# Editing an antibody Fv against an archaeal MoaD/ThiS family protein

The target is a MoaD/ThiS family protein from Archaea: MKYIINGTKNDTKKSIKFNGTAKELLEKLGLNEQIVIIKRNGEIITELDKISDKDTVEIQKVILGG

The starting Fv, numbered sequentially along its heavy (H:) and light (L:) chains: VH: EVQLVESGGGVVQPGGSLRLSCVASGFTISDYVINWVRQAPGKGLEWVAFVLLAFDVTYYAESVRGRFTISRDDSKNTVFLQMDSLRPEDTAIYYCAKAGKAEDGEPSLNNLDHWGQGTLVTVSS VL: QSALTQPASVSGSPGQSITISCTGTSSDVRYFDYVSWYRQHPGEAPKAIIFDVSKRPSGISNRFSGSKFGNTASLTISGLQAEDEADYYCAAYGSGFIMLFGGGTKVTVL

Predicted structure:
Amino acid sequence: MKYIINGTKNDTKKSIKFNGTAKELLEKLGLNEQIVIIKRNGEIITELDKISDKDTVEIQKVILGG
Amino acid sequence: EVQLVESGGGVVQPGGSLRLSCVASGFTISDYVINWVRQAPGKGLEWVAFVLLAFDVTYYAESVRGRFTISRDDSKNTVFLQMDSLRPEDTAIYYCAKAGKAEDGEPSLNNLDHWGQGTLVTVSS
Amino acid sequence: QSALTQPASVSGSPGQSITISCTGTSSDVRYFDYVSWYRQHPGEAPKAIIFDVSKRPSGISNRFSGSKFGNTASLTISGLQAEDEADYYCAAYGSGFIMLFGGGTKVTVL
């Protein structure tokens, strides 16, 4: 599974073998306490949606409060 | 003084295209999130899209995804909304709005603290 | 059809307090700690009144206050005045970070 995490110093494209929910992916990446927007193959998904090893995932860190 | 001014609205046939401009003054657009929000005549507010300009990341409502595209010209402090394949249900006043900053000065998605006056788009045959 | 439910109208007399509710469904509204409220006078652009549930932008009267309990946010206008007659919209982010607006509430000052 190819992925990128936007909004950090390390905006490099990465790859891991993964199949599971988006929530499980965030926990694996250490992002479970972050507010993020997730795109799977260009479409916004929720934490309950499944991600397969062939997907391309973009994770965008966001801030909601002011 | 913070201001946003929309332009580029007009009357167009279904299937046509328009490009809206949002010219900002009193702040630098790349420091903020800019939103497009529309309001059909006699109806409520509907979010259309935002751009997180620092990372050039755009998000669109399902109703416009694939038809609308945000672009920018930083030298003119301007955000654009390219609207293609227009439908009668896209008829609305289109506002651009600036979101605020978090306490640490980072752009935030919330608090649409400044709005333009809007530009009317009418899609009719 | 809005994921944020507001009453269609609320009325009050000058000097009274009124409250506008904004209720989200639990499946569609996830970030209710960041509810905002916008006022729109006829023919004008919306104006931010409240953000982050209870914060007032600079220049907004302390007659406007906000609160929430669970998935219901409330905007209270105390000391109701004629210029408060307007449409009021709540907004919050739902799943997938789409901004949701309530259907709007028309406030009438009797």

All structures and binding outcomes here are computed predictions, with no affinity measurements behind them.

## 1. H:Val57Lys/L:Tyr34Asn

The mutant H:Val57Lys/L:Tyr34Asn is predicted to impair binding, so the starting Fv remains the working design. H:Val57 in CDR-H2 originally rests against target Gln60, and L:Tyr34 in CDR-L1 against target Leu64 and Gly65. The edits add a long, charged side chain at one site and remove a ring at the other. The mutant cannot be placed reliably on the target, and neither edit can be singled out.

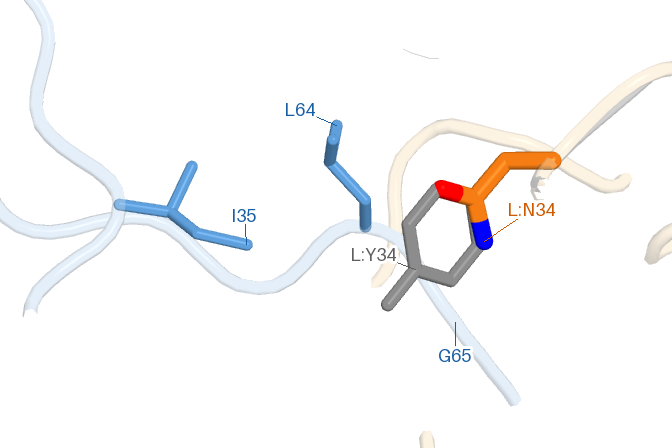
L:Tyr34Asn is overlaid on the earlier pose, with the old side chain gray, the new one orange, and target Ile35, Leu64 and Gly65 blue. Throughout, dashed lines are the polar contacts of just the one model drawn; the discussion ignores those that don't recur across predictions.

## 2. H:Phe50Ile/L:Tyr31Leu/L:Phe97Leu

Together, H:Phe50Ile/L:Tyr31Leu/L:Phe97Leu are predicted to impair binding and are dropped. In the working design, H:Phe50 meets target Ile37, L:Tyr31 meets target Ile35 and Leu64, and L:Phe97 in CDR-L3 spans target Ile35, Val36, Ile37, Val62 and Leu64. The new contacts are uncertain, but smaller aliphatic side chains may cover this hydrophobic surface less fully than the rings do.

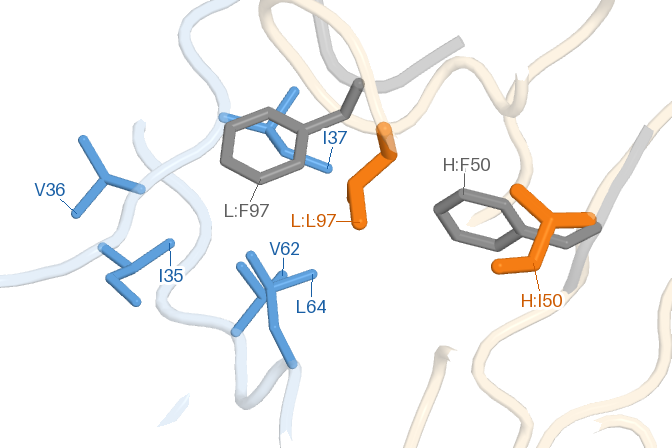
L:Phe97Leu and H:Phe50Ile are superimposed on the earlier pose beside target Ile35, Val36, Ile37, Val62 and Leu64.

## 3. H:Ala102Asn/L:Asp52Thr

With H:Ala102Asn/L:Asp52Thr, predicted binding is about the same, and the working design stands. Asparagine in CDR-H3 touches target Ile63 as alanine does. In CDR-L2, threonine gives up the aspartate's packing on target Gly65 and its hydrogen bond to the target Gly66 backbone. Gains elsewhere may compensate: H:Phe55 reaches target Gln60, and H:Asn110 hydrogen-bonds to the backbone of target Leu64.

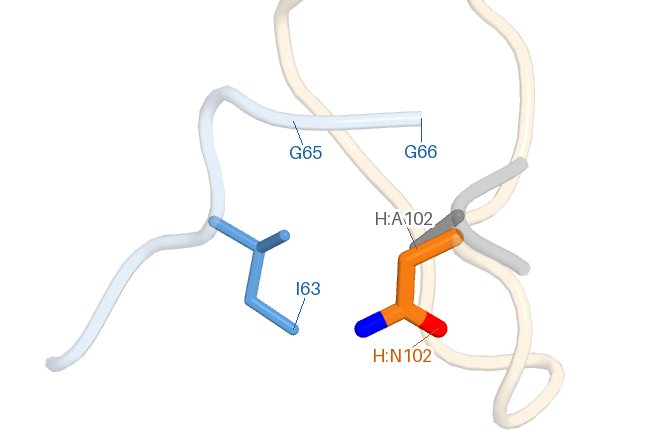
H:Ala102Asn is shown with target Ile63, Gly65 and Gly66.

## 4. H:Glu103Asn/L:Phe51Thr

H:Glu103Asn/L:Phe51Thr is predicted to leave binding essentially unchanged and is not kept. Where the CDR-H3 glutamate only grazes target Gly66, asparagine packs against it and hydrogen-bonds to its backbone. H:Phe55 also gains target Gln60. However, the framework edit removes the contact of L:Phe51 with target Gly66, and H:Tyr59 loses target Ile37 and Lys39, so gains and losses plausibly cancel.

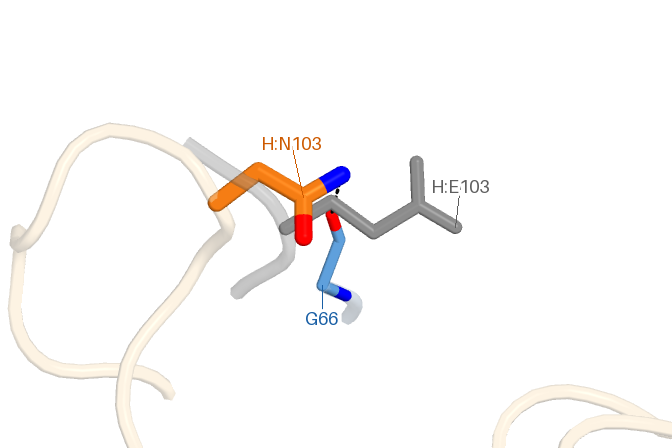
H:Glu103Asn appears beside target Gly66.

## 5. H:Tyr59Ser/H:Leu109Lys/L:Tyr34Asp

Introducing H:Tyr59Ser/H:Leu109Lys/L:Tyr34Asp is predicted to impair binding, leaving the working design as it is. Beforehand, H:Tyr59 covers target Ile37, Lys39 and Ile44, H:Leu109 lies against target Val62 and Leu64, and L:Tyr34 also meets that leucine. No dependable pose emerges for the mutant. Placing charges beside a nonpolar side chain could be costly, as could shrinking tyrosine to serine.

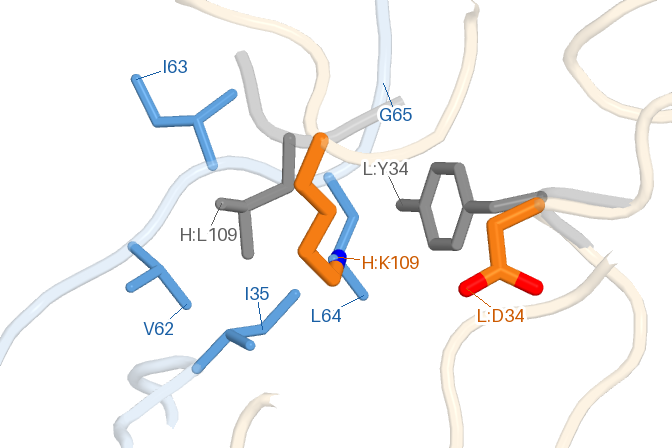
H:Leu109Lys and L:Tyr34Asp are laid onto the earlier pose near target Ile35 and Val62 through Gly65.

## 6. H:Thr58Leu/L:Asp52Asn

The pair H:Thr58Leu/L:Asp52Asn is predicted to impair binding and is set aside. H:Thr58 in CDR-H2 uses its backbone to hydrogen-bond with target Lys39, while L:Asp52 bonds to the backbone of target Gly66. Both replacements could in principle preserve these bonds. With the mutant's placement unresolved, the contacts do not explain the result.

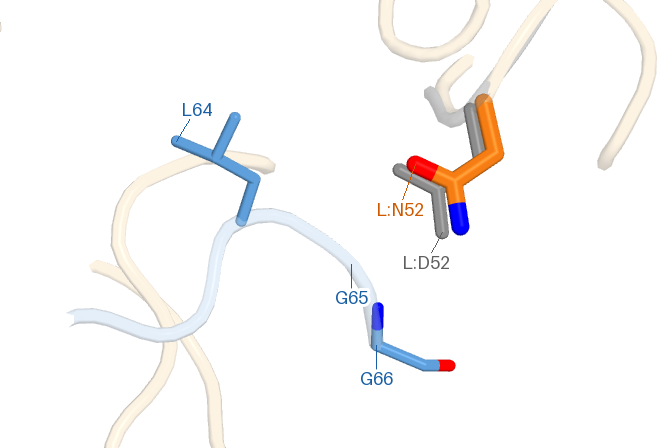
L:Asp52Asn is overlaid on the earlier pose with target Leu64, Gly65 and Gly66.

## 7. H:Ser108His/L:Tyr34Asn

The mutant H:Ser108His/L:Tyr34Asn is predicted to improve binding and becomes the working design. Histidine in CDR-H3 stays against target Ile63 but loses serine's hydrogen bonds to the target backbone from Ile63 to Gly65. L:Asn34 keeps target Leu64 and releases Gly65.

The pose also shifts. H:Phe55 leaves target Gly7 to lie against target Ile37 and Lys39, its backbone hydrogen-bonding to the lysine. Meanwhile, H:Tyr59 loses that lysine and L:Asp52 loses its bond to target Gly66. The new seating may outweigh the lost bonds. Since L:Tyr34Asn also appears in mutant 1, the accompanying edit evidently matters.

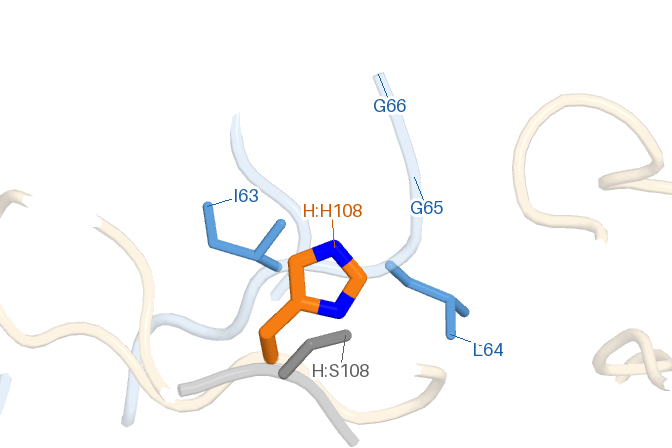
H:Ser108His is shown alongside target Ile63, Leu64, Gly65 and Gly66.

## 8. H:Leu109Arg/L:Tyr93Val

H:Leu109Arg/L:Tyr93Val is predicted to impair binding severely, and neither edit is retained. H:Leu109 and the CDR-L3 residue L:Tyr93 both press on target Leu64, and the former also touches target Val62 and pairs backbones with target Ile63. The mutant has no trustworthy pose. As with lysine in mutant 5, a charge at H:109 may suit this nonpolar patch poorly, though it is not tested alone.

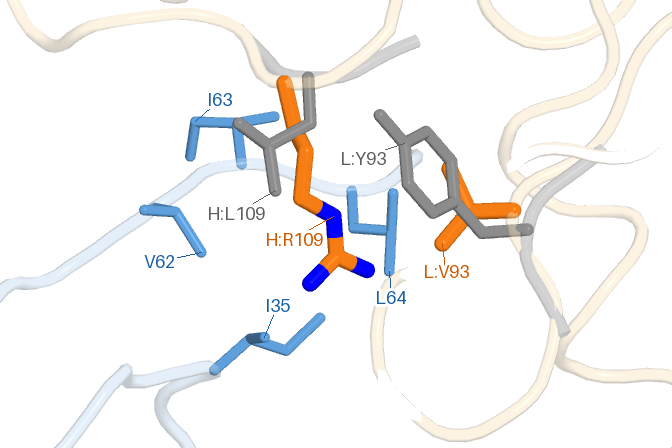
H:Leu109Arg and L:Tyr93Val are superimposed on the earlier pose by target Ile35, Val62, Ile63 and Leu64.

## 9. H:Phe55Gly/H:Asp56Leu

The neighboring edits H:Phe55Gly/H:Asp56Leu are predicted to impair binding greatly and are discarded. In the working design, H:Phe55 lies across the target's strands at Ile37, Lys39, Glu58, Ile59 and Gln60, and both edited positions offer backbone hydrogen bonds to target Lys39. Glycine removes the side chain and may loosen CDR-H2, although the resulting complex is too uncertain to show this.

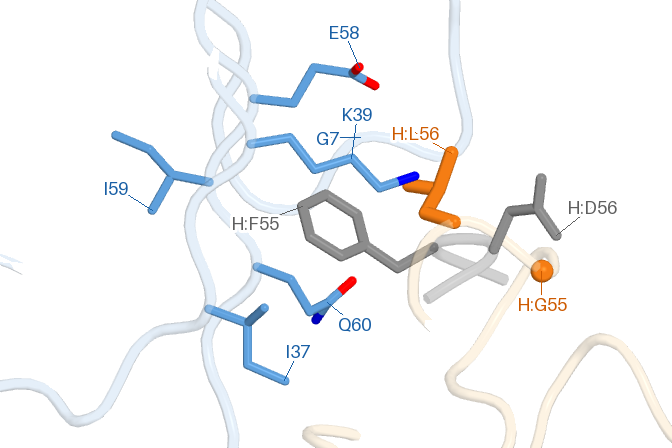
H:Phe55Gly and H:Asp56Leu are laid onto the earlier pose near target Ile37, Lys39 and Glu58 through Gln60.

## 10. H:Leu52Val/H:Pro107Leu/L:Asp52Gly

Combining H:Leu52Val/H:Pro107Leu/L:Asp52Gly is predicted to impair binding sharply, so the working design stays. Before the edits, H:Leu52 touches target Gln60, H:Pro107 shares a backbone hydrogen bond with target Ile63, and L:Asp52 touches target Gly65. New contacts cannot be assigned with confidence. Valine's shorter reach or the loss of proline's restraint on CDR-H3 might contribute.

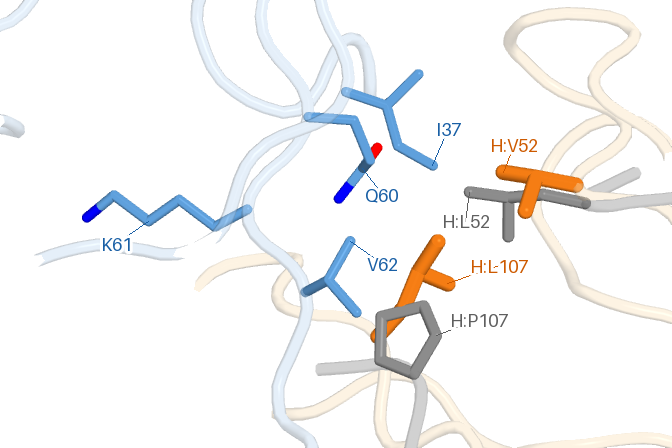
H:Pro107Leu and H:Leu52Val appear with target Ile37, Gln60, Lys61 and Val62.

## 11. H:Phe55Met/H:Thr58Val/L:Asp52Thr

Together, H:Phe55Met/H:Thr58Val/L:Asp52Thr are predicted to improve binding, and all enter the working design. Methionine loses target Ile59 but preserves packing with target Ile37, Lys39, Glu58 and Gln60, along with the backbone bond to the lysine. H:Val58 only brushes target Ile44 and L:Thr52 meets target Gly65, as their predecessors do. Elsewhere, H:Pro107 gains target Gln60. Flexible methionine may fit the strands more comfortably, but these modest changes do not reveal which edit helps.

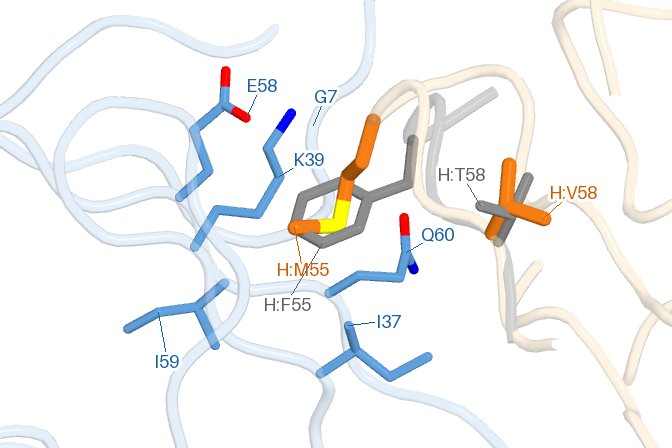
H:Phe55Met and H:Thr58Val are shown with target Ile37, Lys39 and Glu58 through Gln60.

## 12. H:Glu106Arg/H:Leu109Phe

The CDR-H3 mutant H:Glu106Arg/H:Leu109Phe is predicted to impair binding strongly and is not adopted. H:Glu106 lies against target Lys61 and Ile63 and forms a salt bridge with the lysine, which arginine would be expected to repel. Phenylalanine stays hydrophobic but may crowd target Val62 and Leu64 where H:Leu109 fits. Without a reliable pose, both explanations remain tentative.

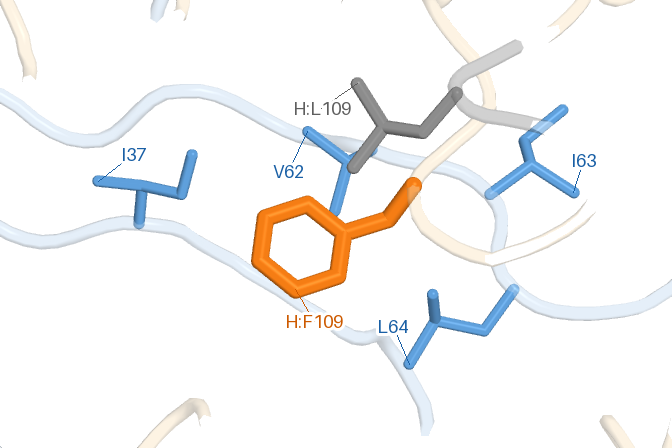
H:Leu109Phe is drawn beside target Ile37, Val62, Ile63 and Leu64.

## 13. L:Thr52Gly/L:Tyr93Ile

Introducing L:Thr52Gly/L:Tyr93Ile is predicted to improve binding, and both edits are carried forward. Isoleucine maintains the contact with target Leu64, suggesting that a ring is unnecessary there. Glycine gives up threonine's packing and merely skims target Gly65 and Gly66. However, H:His108 now packs against target Gly65 and hydrogen-bonds to its backbone, while L:Lys55 reaches target Gly66. Removing a side chain may let the target's tail settle, although the same glycine does not rescue mutant 10.

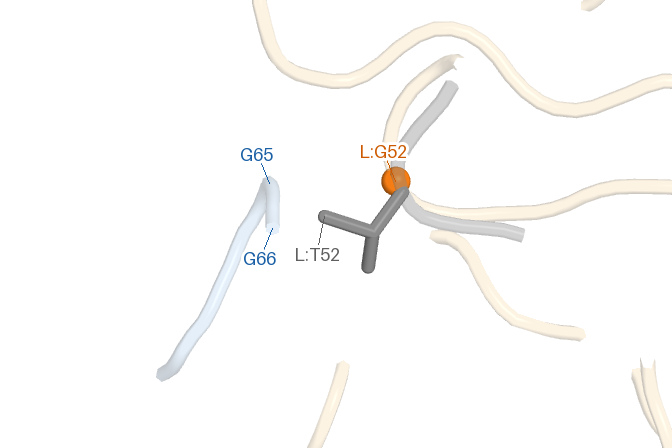
L:Thr52Gly appears next to target Gly65 and Gly66.

## 14. H:Val57Ile/H:Pro107Phe/H:His108Ser

H:Val57Ile/H:Pro107Phe/H:His108Ser is predicted to impair binding by a wide margin and is dropped. H:Ile57 trades target Lys39 for Gln60. H:Phe107 keeps the backbone bond to target Ile63 but loses target Gln60, and H:Ser108 retains only faint contact with the tail that histidine holds. H:Met55 gains target Asn6 while losing Ile37 and Lys39, and H:Glu106 loses its packing on target Lys61. Both heavy-chain loops seem less well seated, even though serine is the original residue at H:108.

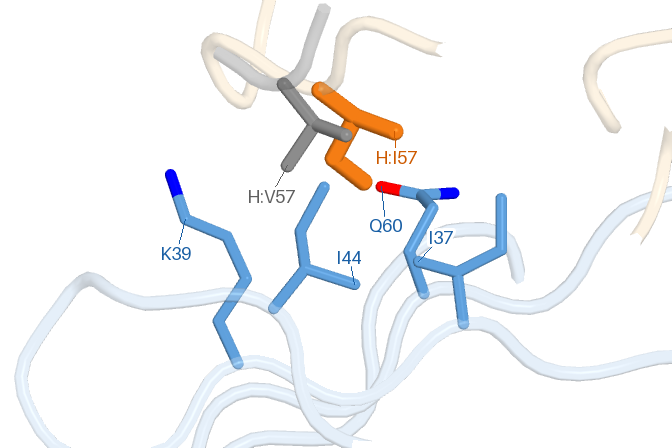
H:Val57Ile is shown among target Ile37, Lys39, Ile44 and Gln60.

## 15. H:Met55Asn/L:Phe97Met

The pair H:Met55Asn/L:Phe97Met is predicted to impair binding heavily, leaving the working design in place. H:Met55 covers target Ile37, Ile38, Lys39, Glu58 and Gln60, while L:Phe97 covers target Ile35 and Ile37. The mutant's position is uncertain. Short, polar asparagine probably cannot replace methionine's packing, and losing the ring at L:97, as in mutant 2, may add to the cost.

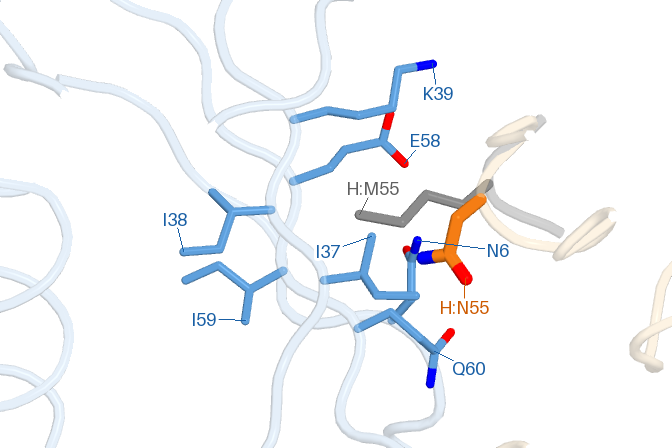
H:Met55Asn is overlaid on the earlier pose near target Ile37 through Lys39 and Glu58 through Gln60.

## 16. H:Val57Ile/H:Tyr59Leu/L:Asn34Thr

Combining H:Val57Ile/H:Tyr59Leu/L:Asn34Thr is predicted to impair binding greatly, and the edits are not kept. H:Ile57 adds target Gln60, H:Leu59 keeps target Ile44 but loses Ile37, and L:Thr34 still meets target Leu64. H:Asp56 gains a backbone bond to target Lys39, while H:Pro107 loses target Gln60. As in mutant 14, H:Met55 leaves target Ile37 and Lys39, hinting that the shared, bulkier H:Ile57 displaces it.

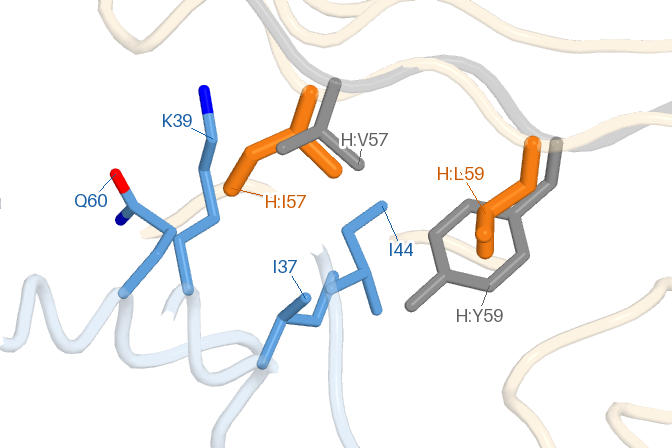
H:Val57Ile and H:Tyr59Leu are drawn with target Ile37, Lys39, Ile44 and Gln60.

## What this target wants from a binder

Mutant 13 is the best design overall, with far better predicted binding than the start and a moderately confident modelled interface. It carries H:Phe55Met/H:Thr58Val/H:Ser108His/L:Tyr34Asn/L:Asp52Gly/L:Tyr93Ile.

Its sequence is: VH: EVQLVESGGGVVQPGGSLRLSCVASGFTISDYVINWVRQAPGKGLEWVAFVLLAMDVVYYAESVRGRFTISRDDSKNTVFLQMDSLRPEDTAIYYCAKAGKAEDGEPHLNNLDHWGQGTLVTVSS VL: QSALTQPASVSGSPGQSITISCTGTSSDVRYFDNVSWYRQHPGEAPKAIIFGVSKRPSGISNRFSGSKFGNTASLTISGLQAEDEADYYCAAIGSGFIMLFGGGTKVTVL

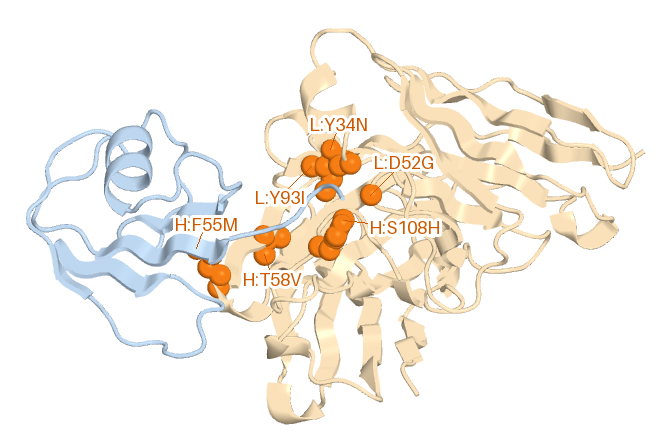
The whole final complex shows the target in pale blue and the binder in pale orange, with side chains that differ from the start as orange spheres.

The predictions favor hydrophobic cover over the target's strands around Ile37, Lys39 and Gln60, extending to target Ile35 and Ile44. This comes from a large nonpolar residue such as methionine at H:55, leucine at H:52, compact valine at H:57, and rings at H:59 and L:97.

From target Lys61 through the tail, they favor a salt bridge from H:Glu106, backbone pairing of H:Pro107 and H:Leu109 with target Ile63, and histidine at H:108. Target Leu64 is surrounded by H:Leu109, L:Tyr31, L:Ile93 and the neutral L:Asn34. Glycine at L:52 may leave room for the tail's end, where L:Lys55 hydrogen-bonds to target Gly66.

The predictions disfavor mutants that put charge or extra bulk at H:109, reverse the charge at H:106, replace H:Pro107, enlarge H:Val57, make H:55 small or polar, or remove the rings at H:59 and L:97. Because every mutant combines edits, each of these preferences is an inference.